# A minibinder against a DUF302 domain

The target was a DUF302 domain-containing protein from Monosporascus, and the binder was a miniprotein of 90 residues.

Target sequence: MDYTYRAHLESGNYEAASEAIEALPRFNNFTEEPRDFGRLLSIAGEHGRKALQHQIGNPVAATTMAKYKVEASLYLSVTVLLHVDDGVVAFEYDRPRSMMRQFRHTALYEASERLDCGLYDRLCEITGRDEHA

Starting design: HLEEEEEAEERDETERRRRLELEIEYLGDEDGKRRYRVVVYDVDDDGRKEEVLVVELDEGGEDEAEAAGYSPRERALLRLAKAALRFALN

Predicted structure:
């Protein structure tokens, strides 16, 4: 993810920070590379396992949702697992709307539903970093 | 009404996780490229599968020239299918 907005925040340039956040893709990988749990399992003696862990979020949605309840920040980064188990390829993640339900805040929950639907529609972006790197 | 709220809460808890399973079937070679059928399933917490996309892709992730008829959700699922295929082939 492009972290240019952070420099603007440190300089007190909130309009520029807002513009930088709004220019980001809706969904971003928060790490440059997914964590390769398949390789880690090889260290523990489990060979041939394929598992990639991604940390995905929507910075615009995150600022809005955190404004309602800062505790929502616990779940604004969604862990998405791409893995192969017994020949079956799967994407798995805990849904944002389910996690946000605990706060019992109507506007936050409604935002989490939009985030949940948007994540489903944009799962390709967790794998969009690709072959031209 | 309480019974309805309890059922909704129970259903919401059982749908806490999103799981998309992909079945990949090798179809043979075409024009020097391997071809695959990819079926994407939405899997509920009981293990029940609903087919949400079926597509044929080559090993480079090119589909037949039919993508123009896809809805936005189907295009997202297509990109996911391409990513899963590349992941499985590596």
């Amino acid at each position: 993810m492009d972290y240019t907005y952070r420099a603007h925040l440190e300089s007190g340039n909130y309009e520029a920070a807002s513009e930088a956040i709004e220019a980001l893709p809706r969904f971003n990988n928060f790490t440059e590379e997914p964590r390769d749990f398949g390789r880690l399992l090889s260290i523990a003696g489990e060979h041939g396992r394929k598992a990639l862990q991604h940390q995905i979020g929507n910075p615009v949605a995150a600022t809005t949702m955190a404004k309602y309840k800062v505790e929502a920040s616990l779940y604004l980064s969604v862990t998405v697992l791409l893995h192969v188990d017994d020949g079956v390829v799967a994407f798995e993640y805990d849904r944002p709307r389910s996690m946000m339900r605990q706060f019992r805040h109507t506007a936050l929950y409604e935002a989490s539903e939009r985030l949940d639907c948007g994540l489903y529609d944009r799962l390709c972006e967790i794998t969009g970093r690709d072959e031209h790197a | 009404h309480l019974e309805e709220e309890e059922e909704a809460e129970e259903r919401d808890e059982t749908e806490r996780r999103r799981r998309l399973e992909l079945e990949i079937e090798y179809l043979g070679d075409e024009d020097g490229k391997r071809r695959y059928r990819v079926v994407v399933y939405d899997v509920d917490d009981d293990g029940r599968k609903e087919e949400v996309l079926v597509v044929e892709l080559d090993e480079g992730g090119e589909d037949e020239a039919e993508a123009a008829g896809y809805s936005p959700r189907e295009r997202a699922l297509l990109r996911l299918a391409k990513a899963a295929l590349r992941f499985a082939l590596n």

The binder's first strand lay along a target strand, with Arg18, Leu20 and Leu22 making backbone hydrogen bonds to target Tyr93, Phe91 and Val89. The preceding loop reached target Arg97 and Arg101. On the binder's third helix, Ala76 met target Asp121, Leu80 rested against Phe91 and Leu123, and Phe87 sat among Lys50, Leu52, Leu82, His83 and Val84.

All structures and binding effects described here were computed, and only experiments could confirm them. Each mutant was built from and compared with the working design, the best found up to that point.

## Leu22 to Phe and Ala76 to Lys

This mutant was predicted to bind more tightly and became the working design. Phe22 kept leucine's backbone bond and its packing against target Val89 and Phe91, while Lys76 added a salt bridge to target Asp121. The larger ring or the charge pairing may have helped, although the binder's loop lost contacts with target Arg97, Ser98 and Arg101.

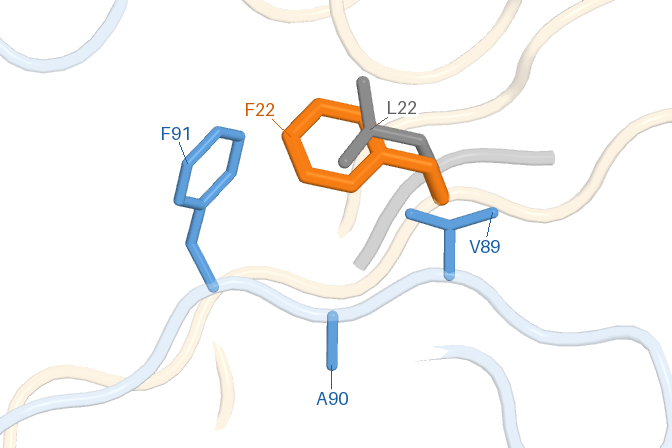
Leu22 to Phe beside target Val89 and Phe91, with the old side chain gray, the new one orange and target residues blue. Dashes in these pictures mark polar contacts in a single prediction; some don't hold up in repeat predictions, and the text doesn't count them.

## Arg16 to Ile and Ala84 to Trp

The modelled interface deteriorated severely, leaving no reliable placement for the binder. Loop residue Arg16 had bonded to target Arg95 through the backbone, and Ala84 on the third helix had touched target Val89. Tryptophan may have been too bulky for alanine's space, but neither mutation was tested alone.

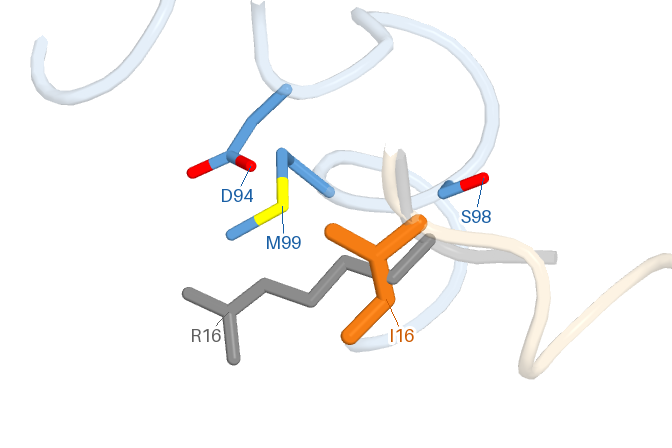
Arg16 to Ile near target Asp94, Ser98 and Met99.

## Glu13 to Asp and Phe87 to Trp

Weaker binding was predicted for this pair. In the loop, the shorter Asp13 lost glutamate's packing against target Arg97 and its backbone bond to Arg101. Trp87 retained phenylalanine's contacts and also reached target Val89, so a longer reach did not ensure a better fit. Either mutation could have been responsible.

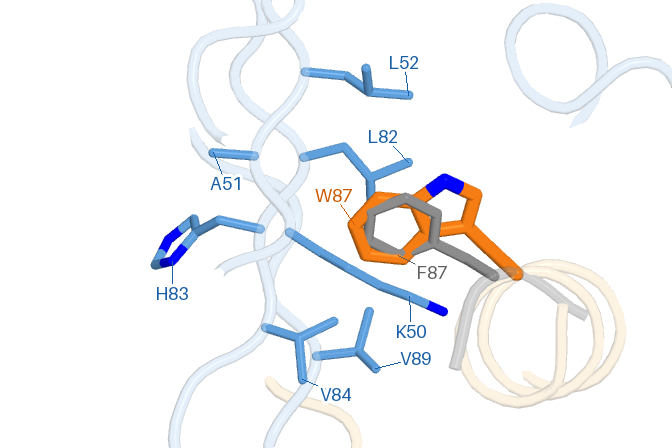
Phe87 to Trp among target Lys50, Leu52, Leu82, Val84 and Val89.

## Leu80 to Lys and Phe87 to Leu

The mutant was predicted to bind far more weakly, and the binder shifted position. Leu80 had nestled against target Phe91, Leu123 and Cys124, whereas Lys80 found no lasting partner. Leu87 left phenylalanine's pocket and only grazed target Arg122. Charging one hydrophobic anchor while shrinking another probably unseated the helix.

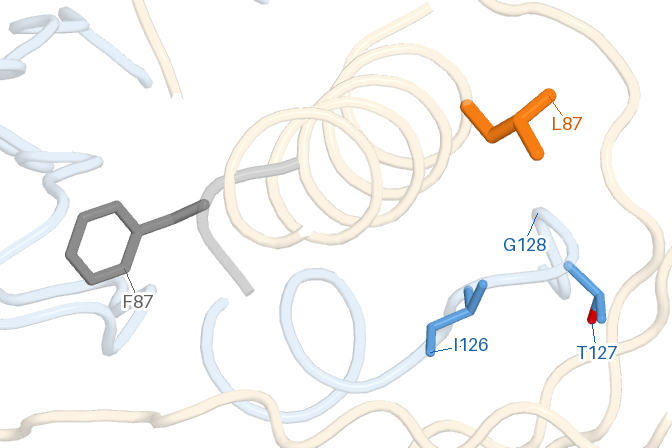
Phe87 to Leu near target Ile126, Thr127 and Gly128, with the old binder overlaid on the new pose.

## Arg18 to Trp and Arg86 to Trp

Predicted binding was essentially unchanged, and the working design was retained. Trp18 kept the strand's bond to target Tyr93 and extended its packing to Phe91, Glu92 and Leu123. It gave up arginine's salt bridge to target Asp116 but also removed a positive charge near Arg95, so gains and losses may have cancelled. Helix position 86 contributed little contact as either residue.

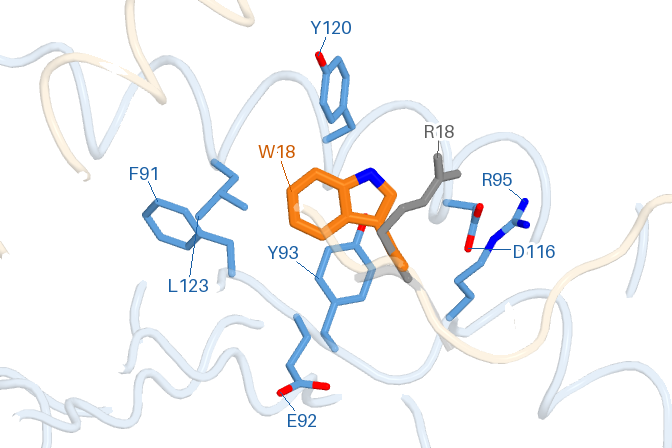
Arg18 to Trp with target Tyr93, Arg95, Asp116, Tyr120 and Leu123.

## Glu21 to Asn and Leu80 to Asp

Here the modelled interface deteriorated sharply and the binder moved. On the strand, Asn21 touched target Val88 just as glutamate had. Asp80, however, abandoned leucine's hydrophobic partners for target Leu52 and a hydrogen bond to His54, and binder Lys76 lost its salt bridge. The likely cause was the cost of burying a charge at position 80.

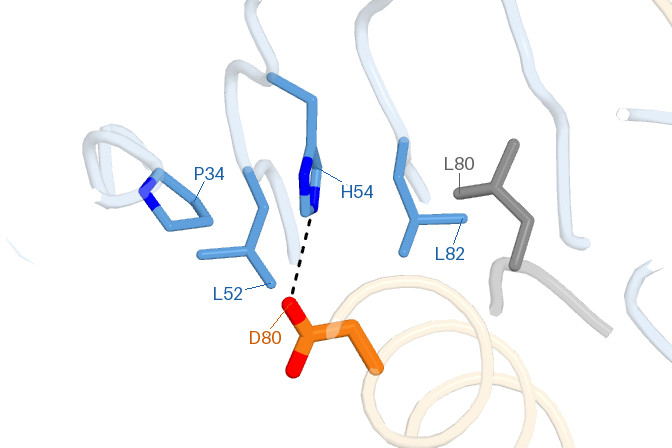
Leu80 to Asp near target Leu52, His54 and Leu82, with the old binder overlaid on the new pose.

## Glu13 to Ala and Arg18 to Ile

These mutations made little difference to predicted binding. Ala13 kept the backbone bond to target Arg101 but no longer touched Arg97. Ile18 preserved the strand pairing and the packing against target Tyr93, Arg95 and Tyr120, without the salt bridge to Asp116. Arginine's charge therefore seemed dispensable at this position.

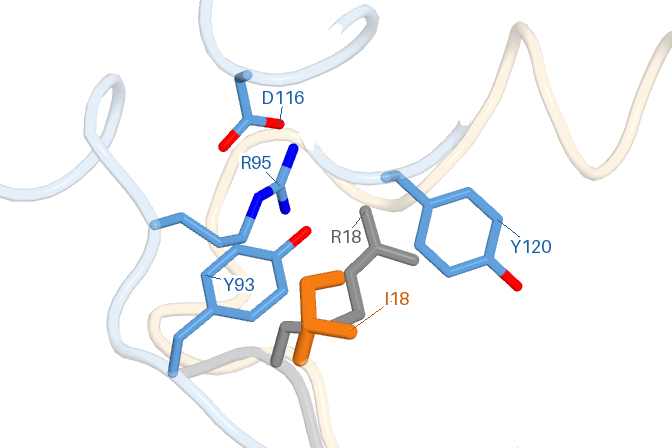
Arg18 to Ile beside target Tyr93, Arg95, Asp116 and Tyr120.

## Arg16 to Asp

The modelled interface was about as good after this charge reversal. Asp16 kept the backbone bond to target Arg95 and added a hydrogen bond to Ser98 and a salt bridge to Arg101. Such polar contacts may have gained little in a loop where water could compete for them.

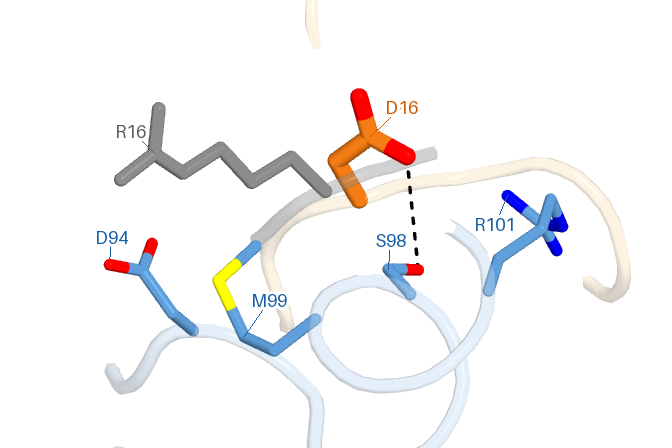
Arg16 to Asp near target Asp94, Ser98, Met99 and Arg101.

## Glu13 to Met and Glu23 to Arg

This mutant was predicted to bind much like the working design. Met13 reproduced glutamate's contacts with target Arg97 and Arg101 while removing a negative charge near Glu113. Strand position 23 only brushed target Val88 with either charge, suggesting that it lay at the margin of the site.

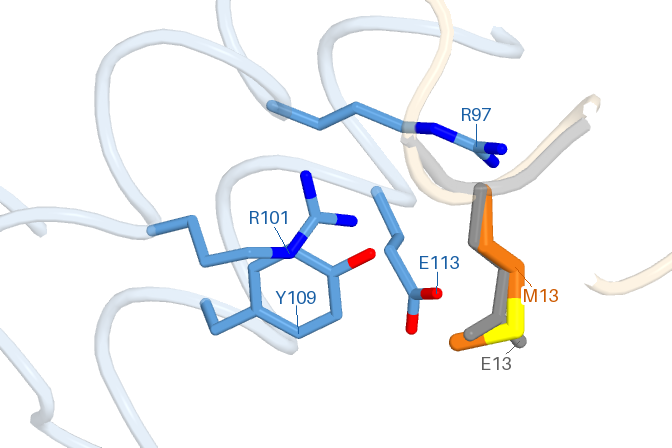
Glu13 to Met with target Arg97, Arg101 and Glu113.

## Asp12 to Met

Predicted binding held steady. Methionine lost aspartate's salt bridges to target Arg95 and Arg97 but kept the backbone bonds to both. Charge pairing in this part of the loop again appeared to count for little.

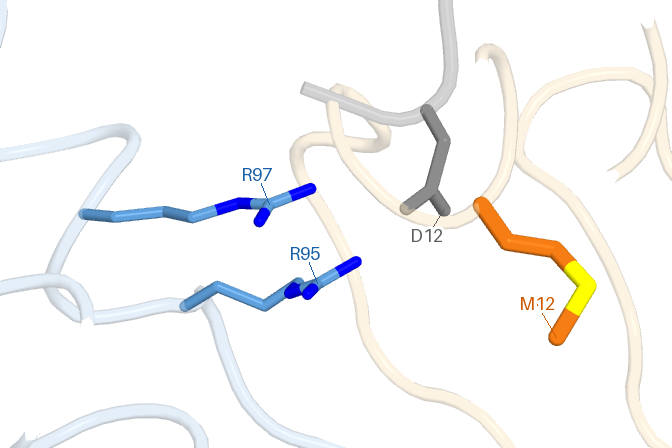
Asp12 to Met beside target Arg95 and Arg97.

## Ala88 to Leu

The modelled interface improved, and this mutant became the working design. Alanine, near the end of the third helix, had offered only a backbone bond to target Lys50. Leucine kept that bond and reached target Val84 and Val89, probably helping by covering hydrophobic surface that a methyl group could not.

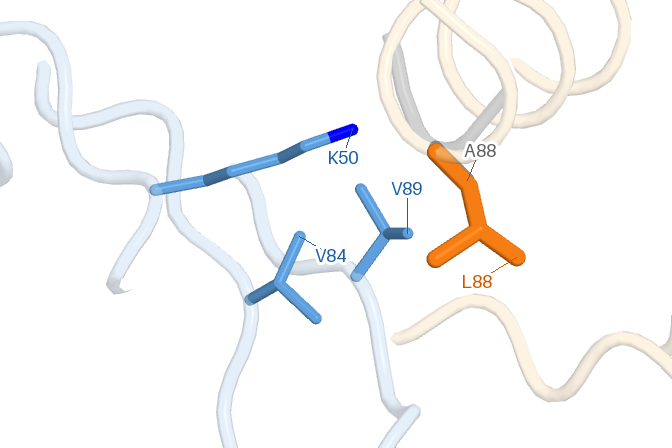
Ala88 to Leu with target Lys50, Val84 and Val89.

## Glu13 to Ala

On its own, this mutation left predicted binding about the same. Glu13 had by now formed a salt bridge with target Arg101, and alanine made a backbone bond there instead. Binder Asp12 gained a salt bridge to target Arg95, suggesting that the loop could trade one polar contact for another.

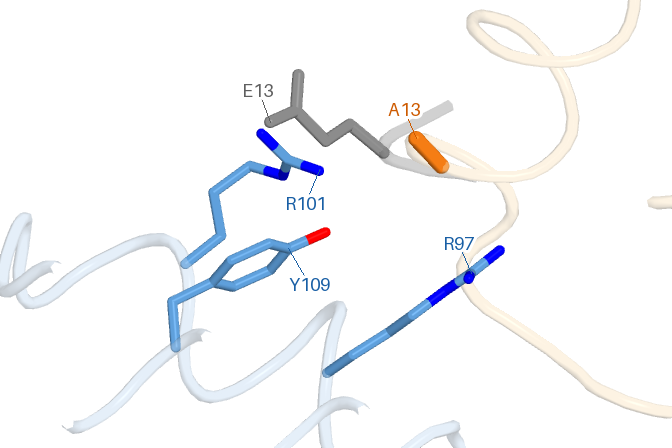
Glu13 to Ala near target Arg97, Arg101 and Tyr109.

## Leu20 to Phe and Lys76 to Tyr

The pair was predicted to bind more tightly and was carried forward as the working design. Phe20 kept the strand's bond to target Phe91 and extended its packing from Tyr120 to Leu123. Tyr76 gave up lysine's salt bridge to target Asp121, but lay against Tyr120, Asp121 and Cys124 and hydrogen-bonded to the Tyr120 backbone.

Binder Ala83 and Ala84 also gained contact with target Phe91, while Leu88 lost its bond to Lys50. Fuller packing against the target helix plausibly explained the gain, though the two rings' contributions could not be separated.

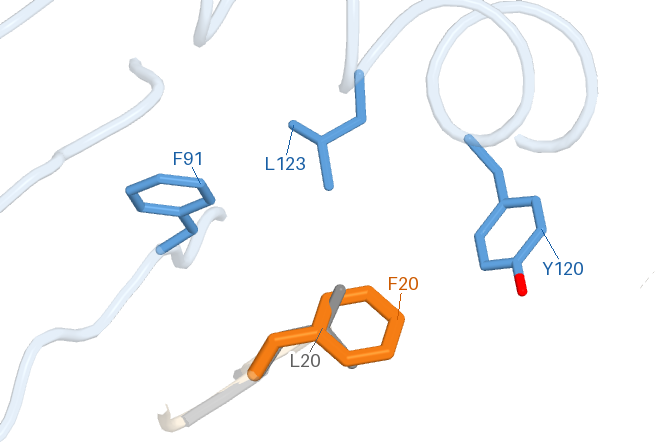
Leu20 to Phe against target Phe91, Tyr120 and Leu123.

## Phe87 to Glu

Much weaker binding was predicted for this single mutation. Glutamate retained the backbone bond to target Lys50, but of phenylalanine's packing partners it kept only Leu82. Binder Phe20 and Leu80 also lost touch with target Leu123. The largely hydrophobic pocket apparently suited a carboxylate poorly, even with a lysine nearby.

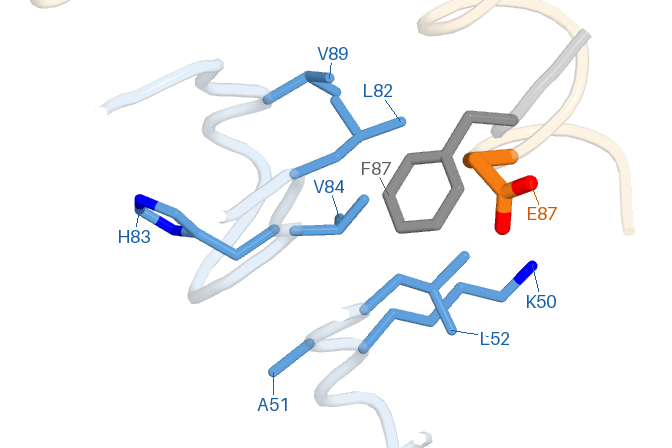
Phe87 to Glu among target Lys50, Leu52, Leu82, His83 and Val84.

## Glu21 to Asp and Arg73 to His

The modelled interface neither improved nor deteriorated appreciably. Asp21 still touched target Val88 despite its shorter side chain. On the third helix, Arg73 had no persistent partner by this stage, and histidine merely skimmed target Tyr120. Both positions seemed peripheral.

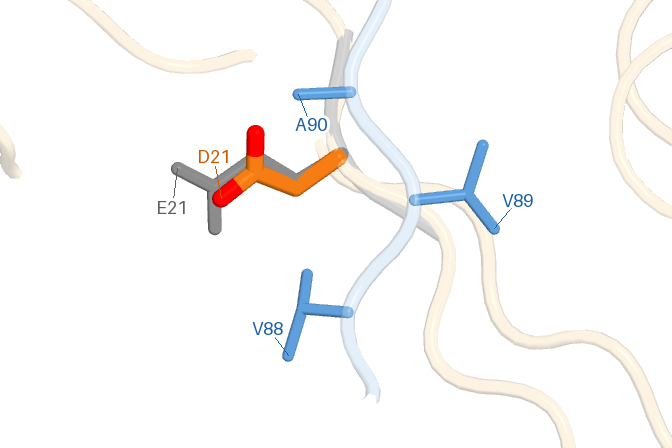
Glu21 to Asp beside target Val88, Val89 and Ala90.

## Glu4 to Lys

No real change in binding was predicted. Position 4, in the binder's first helix, made no lasting target contact with either charge. A salt bridge appeared between binder Arg86 and target Glu131, with no evident link to the mutation and no net benefit.

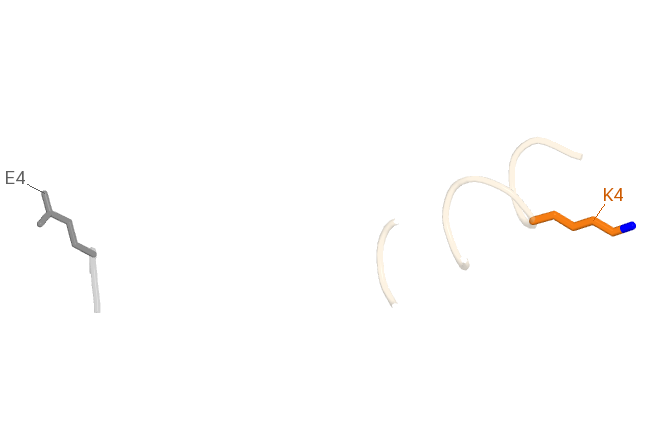
Glu4 to Lys, with the old binder overlaid on the new pose and no target residue close enough to be drawn.

## The final design

The best design combined Leu20 to Phe, Leu22 to Phe, Ala76 to Tyr (by way of Lys) and Ala88 to Leu. It was predicted to bind far more tightly than the starting design, and its interface was modelled with confidence.

Final sequence: HLEEEEEAEERDETERRRRFEFEIEYLGDEDGKRRYRVVVYDVDDDGRKEEVLVVELDEGGEDEAEAAGYSPRERYLLRLAKAALRFLLN

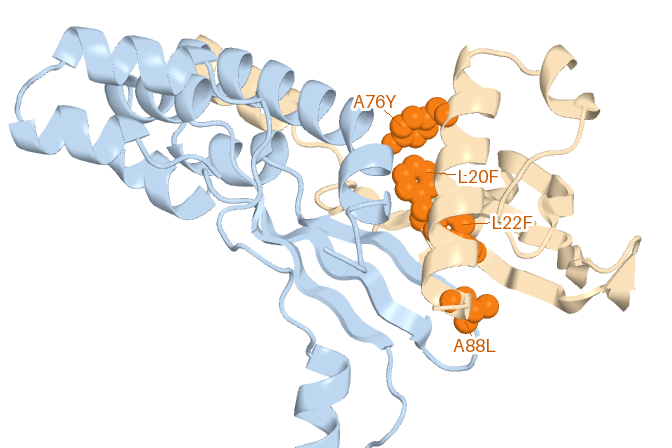
The whole final complex, with the target pale blue, the binder pale orange and the side chains that differ from the start as orange spheres.

## What the target wanted from a binder

The predictions favored a strand paired with target Val89, Phe91 and Tyr93, with hydrophobic packing beside it. Phe87 in the pocket around target Leu52, Leu82 and Val84, and Leu80 against Leu123 and Cys124, appeared to anchor the helix. Leucine at binder position 88 usefully covered target Val84 and Val89. Aromatic residues at 20, 22 and 76 were also favored, though each arrived alongside another mutation.

The predictions argued against charge at binder position 87 and probably at 80. Leucine or tryptophan at 87 and tryptophan at 84 were suspect, having appeared only in double mutants that fared worse. Position 18 accepted arginine, isoleucine or tryptophan, and altering charges in the loop or at the margins brought no predicted gain.